Mutations in an antibody Fv directed at a TusA family sulfurtransferase

The target is a sulfurtransferase TusA family protein from Neokomagataea, or possibly one domain of it. The binder is an antibody Fv.

Target sequence: MKENEIHTIDIRDKKCPMTTVYIRTKFDSIDAGDKLEIILKGHETRKNVQEMLRFIPCIVVKDFDVYMDDNSFSGLIEKE

Starting design: VH: DVQLQESGPGLVKPSQSLSLTCSVTGYSDNSLYIWNWIRQFPGNKLEWMGYISYTGTTYYNPSLKNRVSITRDTSKNQFFLKLNSVTAEDTARYYCTRIADDDDYWGQGTLVTVSA VL: DIVMTQSQKFMSTSVGDRVSITCKASQNINDMLAWYQQKPGQSPKLLIYSASSRFTGVPDRFTGSGSGTDFTLTINNMKSEDLADYFCQQDFALPFTFGAGTKLELK

Predicted structure:
Amino acid sequence: MKENEIHTIDIRDKKCPMTTVYIRTKFDSIDAGDKLEIILKGHETRKNVQEMLRFIPCIVVKDFDVYMDDNSFSGLIEKE
Amino acid sequence: DVQLQESGPGLVKPSQSLSLTCSVTGYSDNSLYIWNWIRQFPGNKLEWMGYISYTGTTYYNPSLKNRVSITRDTSKNQFFLKLNSVTAEDTARYYCTRIADDDDYWGQGTLVTVSA
Amino acid sequence: DIVMTQSQKFMSTSVGDRVSITCKASQNINDMLAWYQQKPGQSPKLLIYSASSRFTGVPDRFTGSGSGTDFTLTINNMKSEDLADYFCQQDFALPFTFGAGTKLELK
Repeated sequence: MKENEIHTIDIRDKKCPMTTVYIRTKFDSIDAGDKLEIILKGHETRKNVQEMLRFIPCIVVKDFDVYMDDNSFSGLIEKE
Repeated sequence: DVQLQESGPGLVKPSQSLSLTCSVTGYSDNSLYIWNWIRQFPGNKLEWMGYISYTGTTYYNPSLKNRVSITRDTSKNQFFLKLNSVTAEDTARYYCTRIADDDDYWGQGTLVTVSA
Repeated sequence: DIVMTQSQKFMSTSVGDRVSITCKASQNINDMLAWYQQKPGQSPKLLIYSASSRFTGVPDRFTGSGSGTDFTLTINNMKSEDLADYFCQQDFALPFTFGAGTKLELK
């Protein structure tokens, strides 16, 4: 029996459109039931990622919250 | 230096398949890239056809109604476009492109004409 | 699909002028808007990403602005080498879509 995994993707140094592209690509590679922590930087990137998450089969486990003192945020989703 | 070059037949008959190859030189495989096919119609309109990601996952423009497939051969640094059931409306200049954070590379494009 | 509208098909301009090219999205795309330049016989080249960020090597006379649905590419101190077609492209949602282009011409 395979246990679900927690994955992490850090896009703090990535640029549009690759920010959402990297997340979508990582999300597609993980198994159903796995979780993905997303670390990102900037309010515009957060808004763009939040909108993208509405269109993929995921559950938001933890909404984006402050990660570090550099305008970065961390959120956690689960793949359905 | 990264260079992209499209190749394939310049003339395709209606109802047949269009097949193109993008050859990549100067490639480094430690980068997280996406590889697009974009076409430009007579009159200059641009259409994104789809991309294949660095993991091999594909995303296609729904306007192509499942006629499109994009594949890659990482051992040869090539990726491919196949477009089925072509009509004269598929006549265009076809570009392959590579995109990453600080990358924006386009091939020169290859003209494909669909005519009987 | 998100429709990108460049209402100006052609613009006549002179060397030294300030030129503004507009692009409108059919829905909010936040700042996920790119501008491309295409000269005759060449492939498109990226100028601006994220609405206002200049790509590497792009002269500072090219400025992008706007967010949401209304975007502008401004060329300050227009040069003859800036005569080209200009396209906006949204990368907010798949399928990625382009405007129809704006061609800059000399008066």

The site comprises a loop, D13 to C16, and two helical stretches, P17 to D28 and E44 to F55. Binder residues are prefixed VH or VL and numbered sequentially along each chain; unprefixed residues belong to the target. Every structure described here, and every gain, loss or neutral effect, is a computational estimate rather than a measurement.

Step 1. VH T57→R with VH D102→Y is evaluated against the starting design, the current lead, and the predicted effect on binding is strongly unfavorable. VH T57 only grazes D28, whereas VH D102 in CDR-H3 forms a salt bridge with K15. Tyrosine cannot supply that charge, but the variant has no reliable pose and either mutation could be responsible.

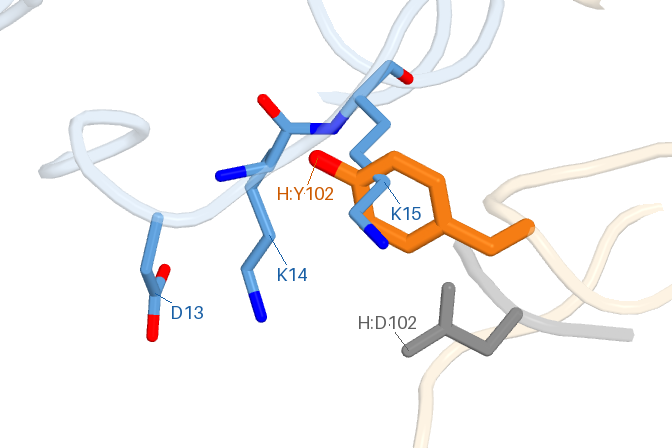
VH D102→Y overlaid on the earlier pose near D13, K14 and K15, with the old side chain gray, the new one orange and target residues blue. In every panel, a dashed line is a polar contact in that particular model; the description keeps to bonds found in a majority of the models.

Step 2. When VL M32→F is applied, contact with the target is expected to weaken greatly. VL M32 in CDR-L1 packs against C16, P17, T20 and N48, and the variant cannot be placed with confidence. A flexible methionine probably fits among these residues in a way that a rigid ring cannot.

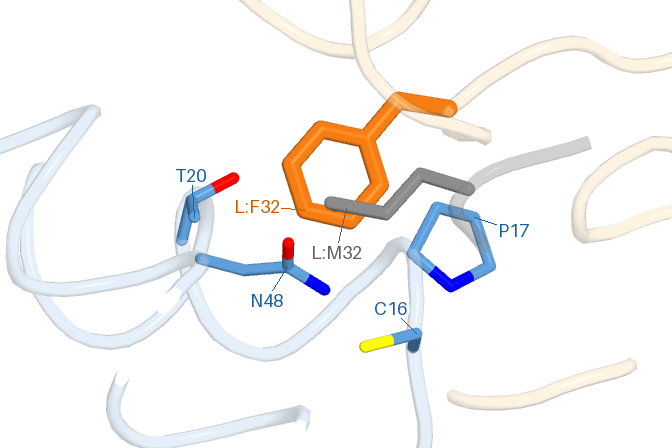
VL M32→F with target C16, P17, T20 and N48.

Step 3. With VL N30→D and VL M32→Y, the modelled association seems to deteriorate sharply. VL N30 lies against K47 and hydrogen-bonds to N48, and no dependable pose survives the pair of mutations. Another ring at VL 32 may suffice to explain this, although the aspartate also adds charge near the acidic E44.

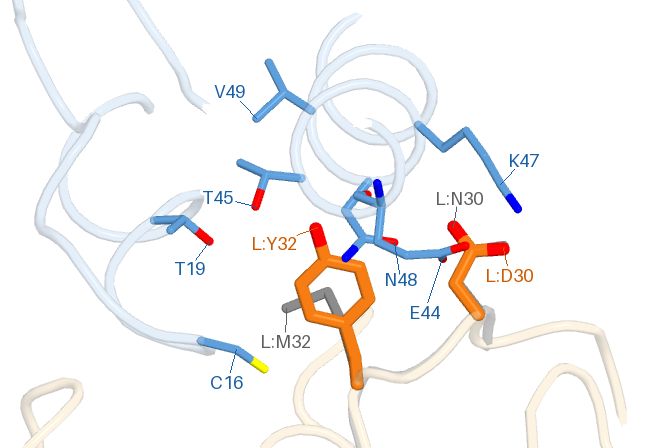
VL N30→D and VL M32→Y overlaid on the earlier pose near C16, E44, K47 and N48.

Step 4. According to the prediction, the VH A100→W, VL D31→N variant binds far worse than the current lead. VH A100 just reaches M18, while VL D31 hydrogen-bonds to N48 and sits near the like charge of E44. Asparagine should remove that repulsion, so the bulky tryptophan is the likelier cause, but the pose is too uncertain to tell.

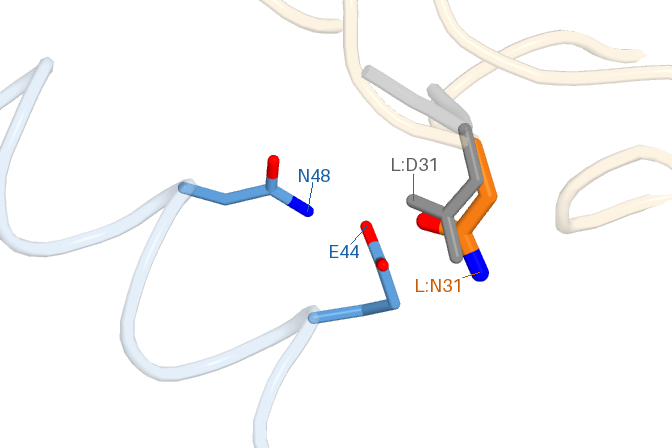
VL D31→N overlaid on the earlier pose beside E44 and N48.

Step 5. Checked in silico, VL Y49→F with VL D91→Y looks like a major downgrade. The framework residue VL Y49 rests on K15, and VL D91 in CDR-L3 on P17. One position loses a hydroxyl and the other gains a ring; with no credible pose, their effects cannot be separated.

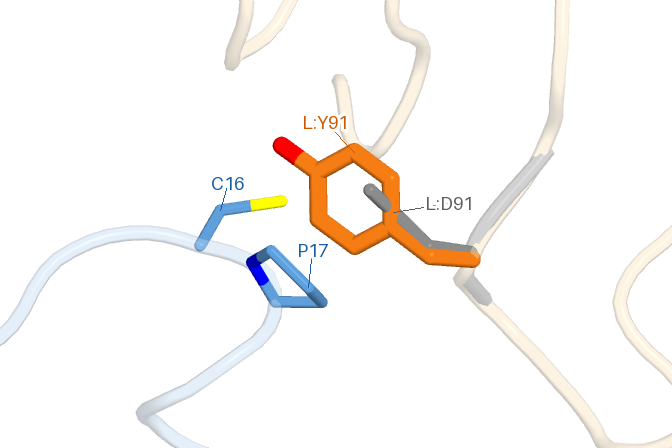
VL D91→Y overlaid on the earlier pose beside C16 and P17.

Step 6. VH T55→S is assessed alone, and the computed verdict is strongly unfavorable. VH T55 in CDR-H2 packs against T25, and the serine variant yields no trustworthy complex. The missing methyl group may support this packing or the loop's shape, though so small a contact hardly explains so large a loss.

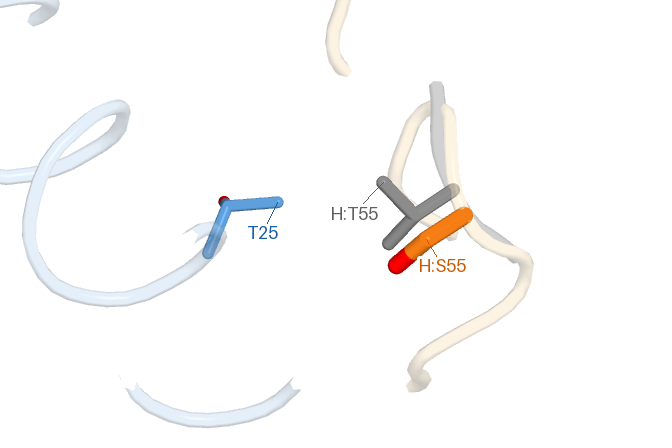
VH T55→S overlaid on the earlier pose beside T25.

Step 7. When VH T55→D is applied, binding is predicted to weaken greatly, again without a reliable pose. Aspartate brings a charge to the contact with T25 and, like serine, lacks threonine's branched, methyl-bearing shape. That shared absence is the simplest reading of both results.

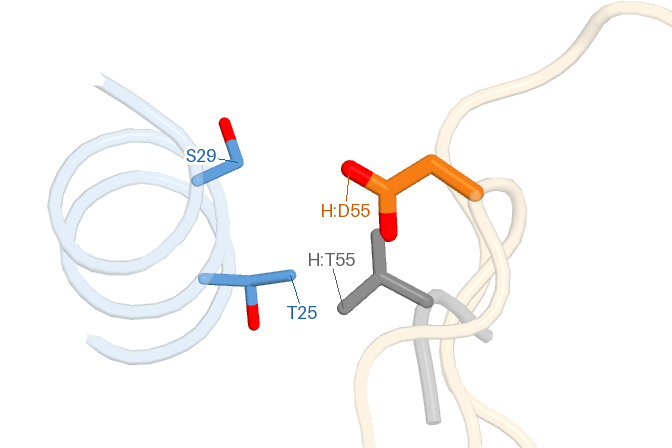
VH T55→D with target T25 and S29.

Step 8. With VL N30→V, the predicted association seems to improve, and the variant becomes the current lead. Valine gives up the hydrogen bond to N48 but still packs against K47 and N48, and now reaches E51. The hydrocarbon portions of these polar side chains apparently suit a compact nonpolar partner.

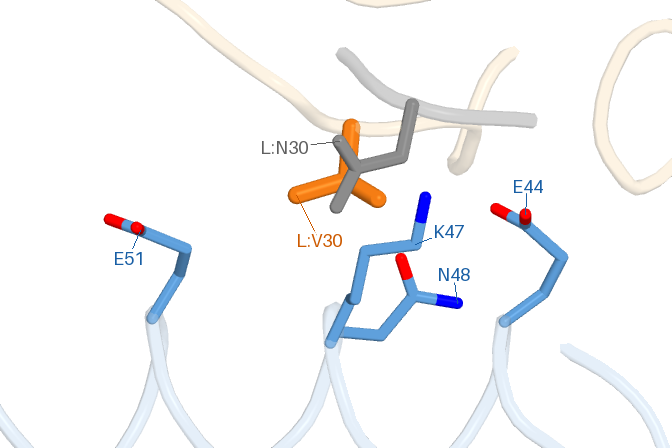
VL N30→V with target E44, K47, N48 and E51.

Step 9. The prediction has the VL M32→Y, VL L94→Y variant binding much worse than the current lead. The mutations replace the methionine between P17 and N48 and a CDR-L3 leucine lying along R24. As with the earlier rings at VL 32, the pose is unresolved, so little is learned about VL 94.

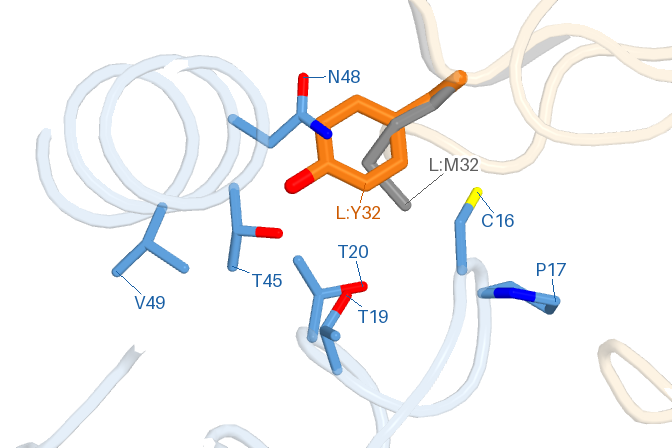
VL M32→Y overlaid on the earlier pose near C16, P17, T20 and N48.

Step 10. Examined computationally, VH L32→E looks roughly neutral and is not carried forward. VH L32 in CDR-H1 packs against Y22 and makes a backbone hydrogen bond to it. Glutamate keeps only the packing, which suggests that the bond is dispensable and that this position tolerates a charge.

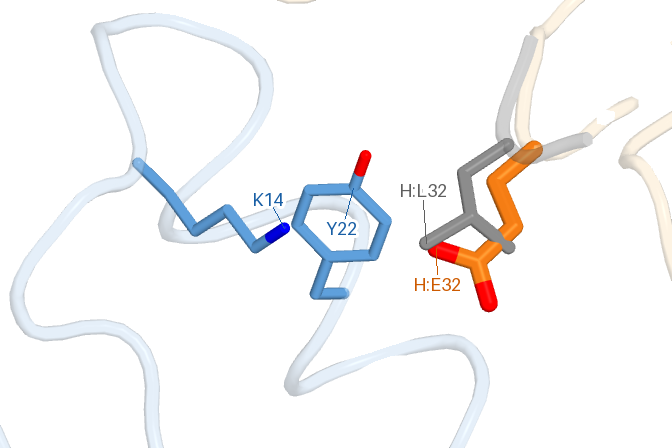
VH L32→E with target K14 and Y22.

Step 11. VH S53→D with VL L94→R is evaluated, and the predicted effect is highly unfavorable. VH S53 scarcely contacts T25, and VL L94 packs against R24. Arginine would bring like charges together, a plausible penalty, but no confident pose emerges and the aspartate may also contribute.

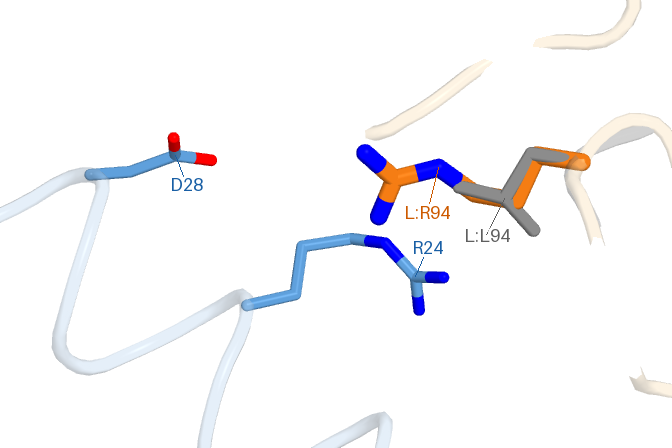
VL L94→R overlaid on the earlier pose near R24 and D28.

Step 12. When VL V30→S and VL M32→A are applied, modelled binding weakens greatly. The serine contacts E44 instead of K47, N48 and E51, and the alanine retains only C16. CDR-L3 gains contacts with C16, P17 and N48, but VL F92 leaves F55, VL L94 leaves R24 and VL D31 loses its bond to N48. Shrinking both side chains seems to let the interface shift.

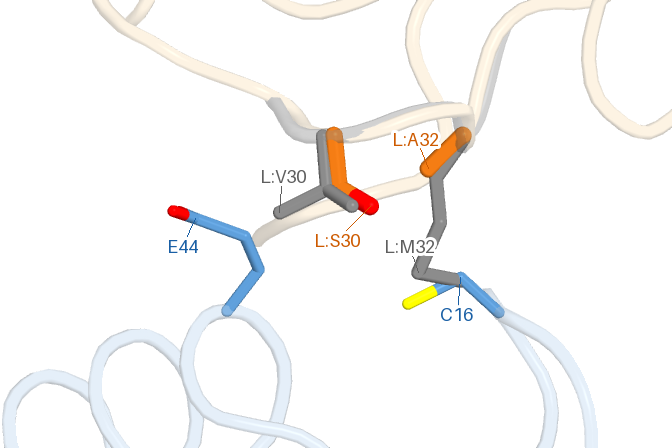
VL V30→S and VL M32→A near C16 and E44, with the old binder overlaid on the new pose.

Step 13. With VH D101→Y, the computed association deteriorates severely, leaving no dependable pose. In the current lead, this CDR-H3 aspartate packs against K14 and M18 and hydrogen-bonds to the K15 backbone. A small acidic group probably suits this lysine-bearing loop better than a large neutral ring.

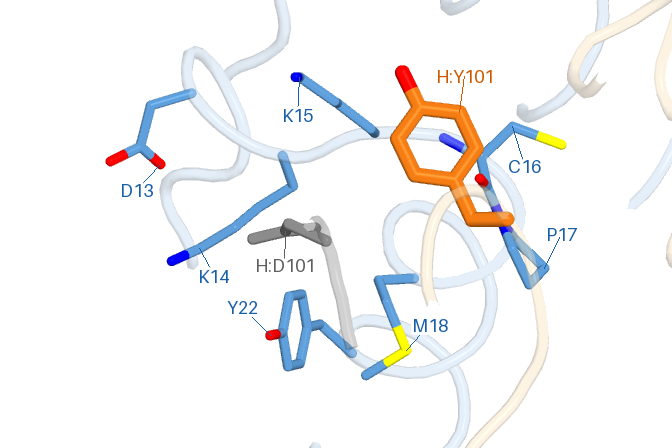
VH D101→Y overlaid on the earlier pose near K14, K15, M18 and Y22.

Step 14. According to the prediction, the VH I99→M, VL D31→T variant binds far better, and it becomes the current lead. VH I99 only brushes P17 and M18, whereas methionine packs against M18. Threonine replaces the like-charge encounter with E44 by packing and a hydrogen bond, and bonds to N48 through both side chain and backbone. VL S50 also gains a hydrogen bond to E44. Relieved repulsion and closer packing may both contribute.

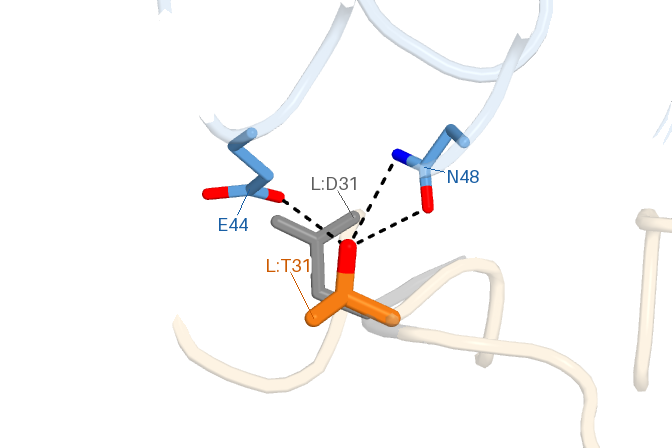
VL D31→T with target E44 and N48.

Step 15. Checked in silico, VL V30→N with VL T31→D looks like a large downgrade. Asparagine regains its bond to N48 but loses E51, and aspartate again faces E44. The VL S50 bond to E44 and a VL F92 contact with M52 disappear. Since VH M99 remains, it apparently cannot compensate for reverting this CDR-L1 pair.

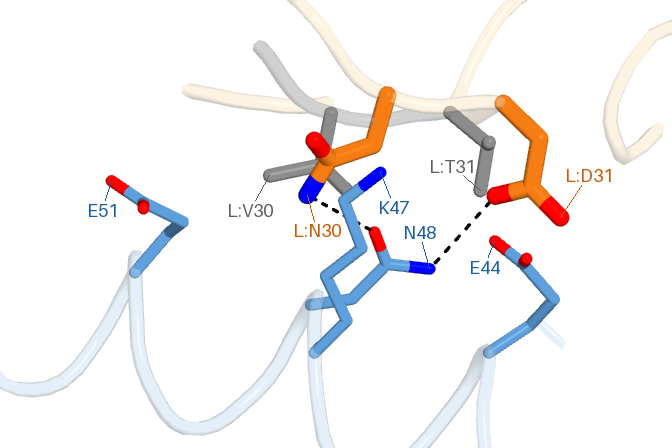
VL V30→N and VL T31→D with target E44, K47, N48 and E51.

Step 16. VH A100→S with VL F92→L is evaluated, and the prediction is favorable, making this variant the current lead. Serine, like alanine, hardly contacts M18. Leucine preserves the packing on E51, M52 and F55 and the backbone bond to R24. Elsewhere, VH Y51 bonds to R24 and VH D101 to Y22, while VH L32 loses its bond to Y22, VH D101 its packing on M18 and VH D102 its packing on K15. The gain may reflect this resettling and cannot be assigned to either mutation.

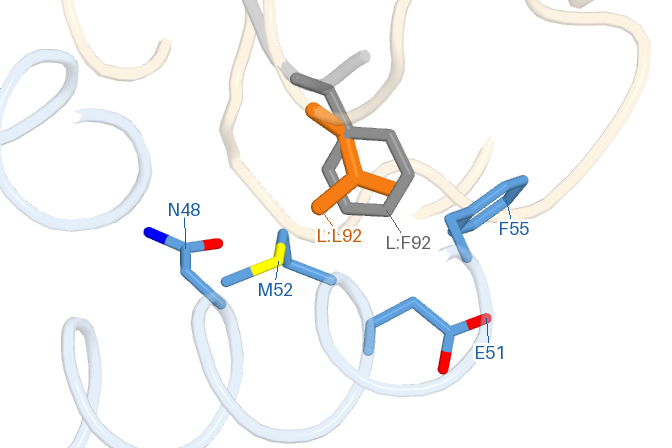
VL F92→L with target N48, E51, M52 and F55.

Step 17. When VL D91→F and VL L94→V are applied, predicted binding stays about the same, and neither is kept. Phenylalanine packs on P17 as aspartate does, but the shorter valine no longer holds R24. A VL S50 bond to E44 returns, while the VH Y51 bond to R24 and the contacts of VL I2 and VL Q27 with F55 are lost. These changes may offset one another.

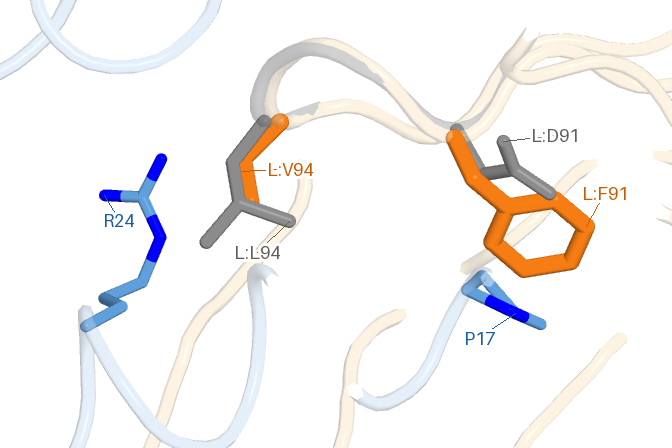
VL D91→F and VL L94→V with target P17 and R24.

The best design is that of step 16, which carries VH I99→M, VH A100→S, VL N30→V, VL D31→T and VL F92→L. It has a confidently modelled interface and is predicted to bind far better than the starting design.

Final design: VH: DVQLQESGPGLVKPSQSLSLTCSVTGYSDNSLYIWNWIRQFPGNKLEWMGYISYTGTTYYNPSLKNRVSITRDTSKNQFFLKLNSVTAEDTARYYCTRMSDDDDYWGQGTLVTVSA VL: DIVMTQSQKFMSTSVGDRVSITCKASQNIVTMLAWYQQKPGQSPKLLIYSASSRFTGVPDRFTGSGSGTDFTLTINNMKSEDLADYFCQQDLALPFTFGAGTKLELK

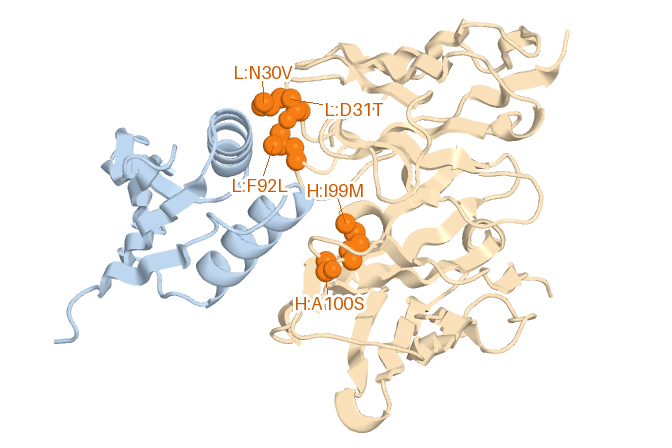
The final complex, with the target pale blue, the binder pale orange and side chains that differ from the start as orange spheres.

For this target, the predictions favor a CDR-L1 with a compact nonpolar residue at VL 30 against K47, N48 and E51, a neutral hydroxyl at VL 31 for E44 and N48, and methionine at VL 32 among C16, P17, T20 and N48. They favor keeping aspartate at VH 101 beside the K14–K15 loop and threonine at VH 55 against T25. With less direct support, they favor an acid at VH 102 for K15, methionine at VH 99 near P17 and M18, and leucine at VL 92 against M52 and F55. VH 32 and VL 91 appear more tolerant.

The changes to avoid are a ring at VL 32 or VH 101, serine or aspartate at VH 55, and shrinking VL 30 and VL 32 together. Like charges facing E44 or R24 also appear unfavorable, although that inference rests on paired mutations.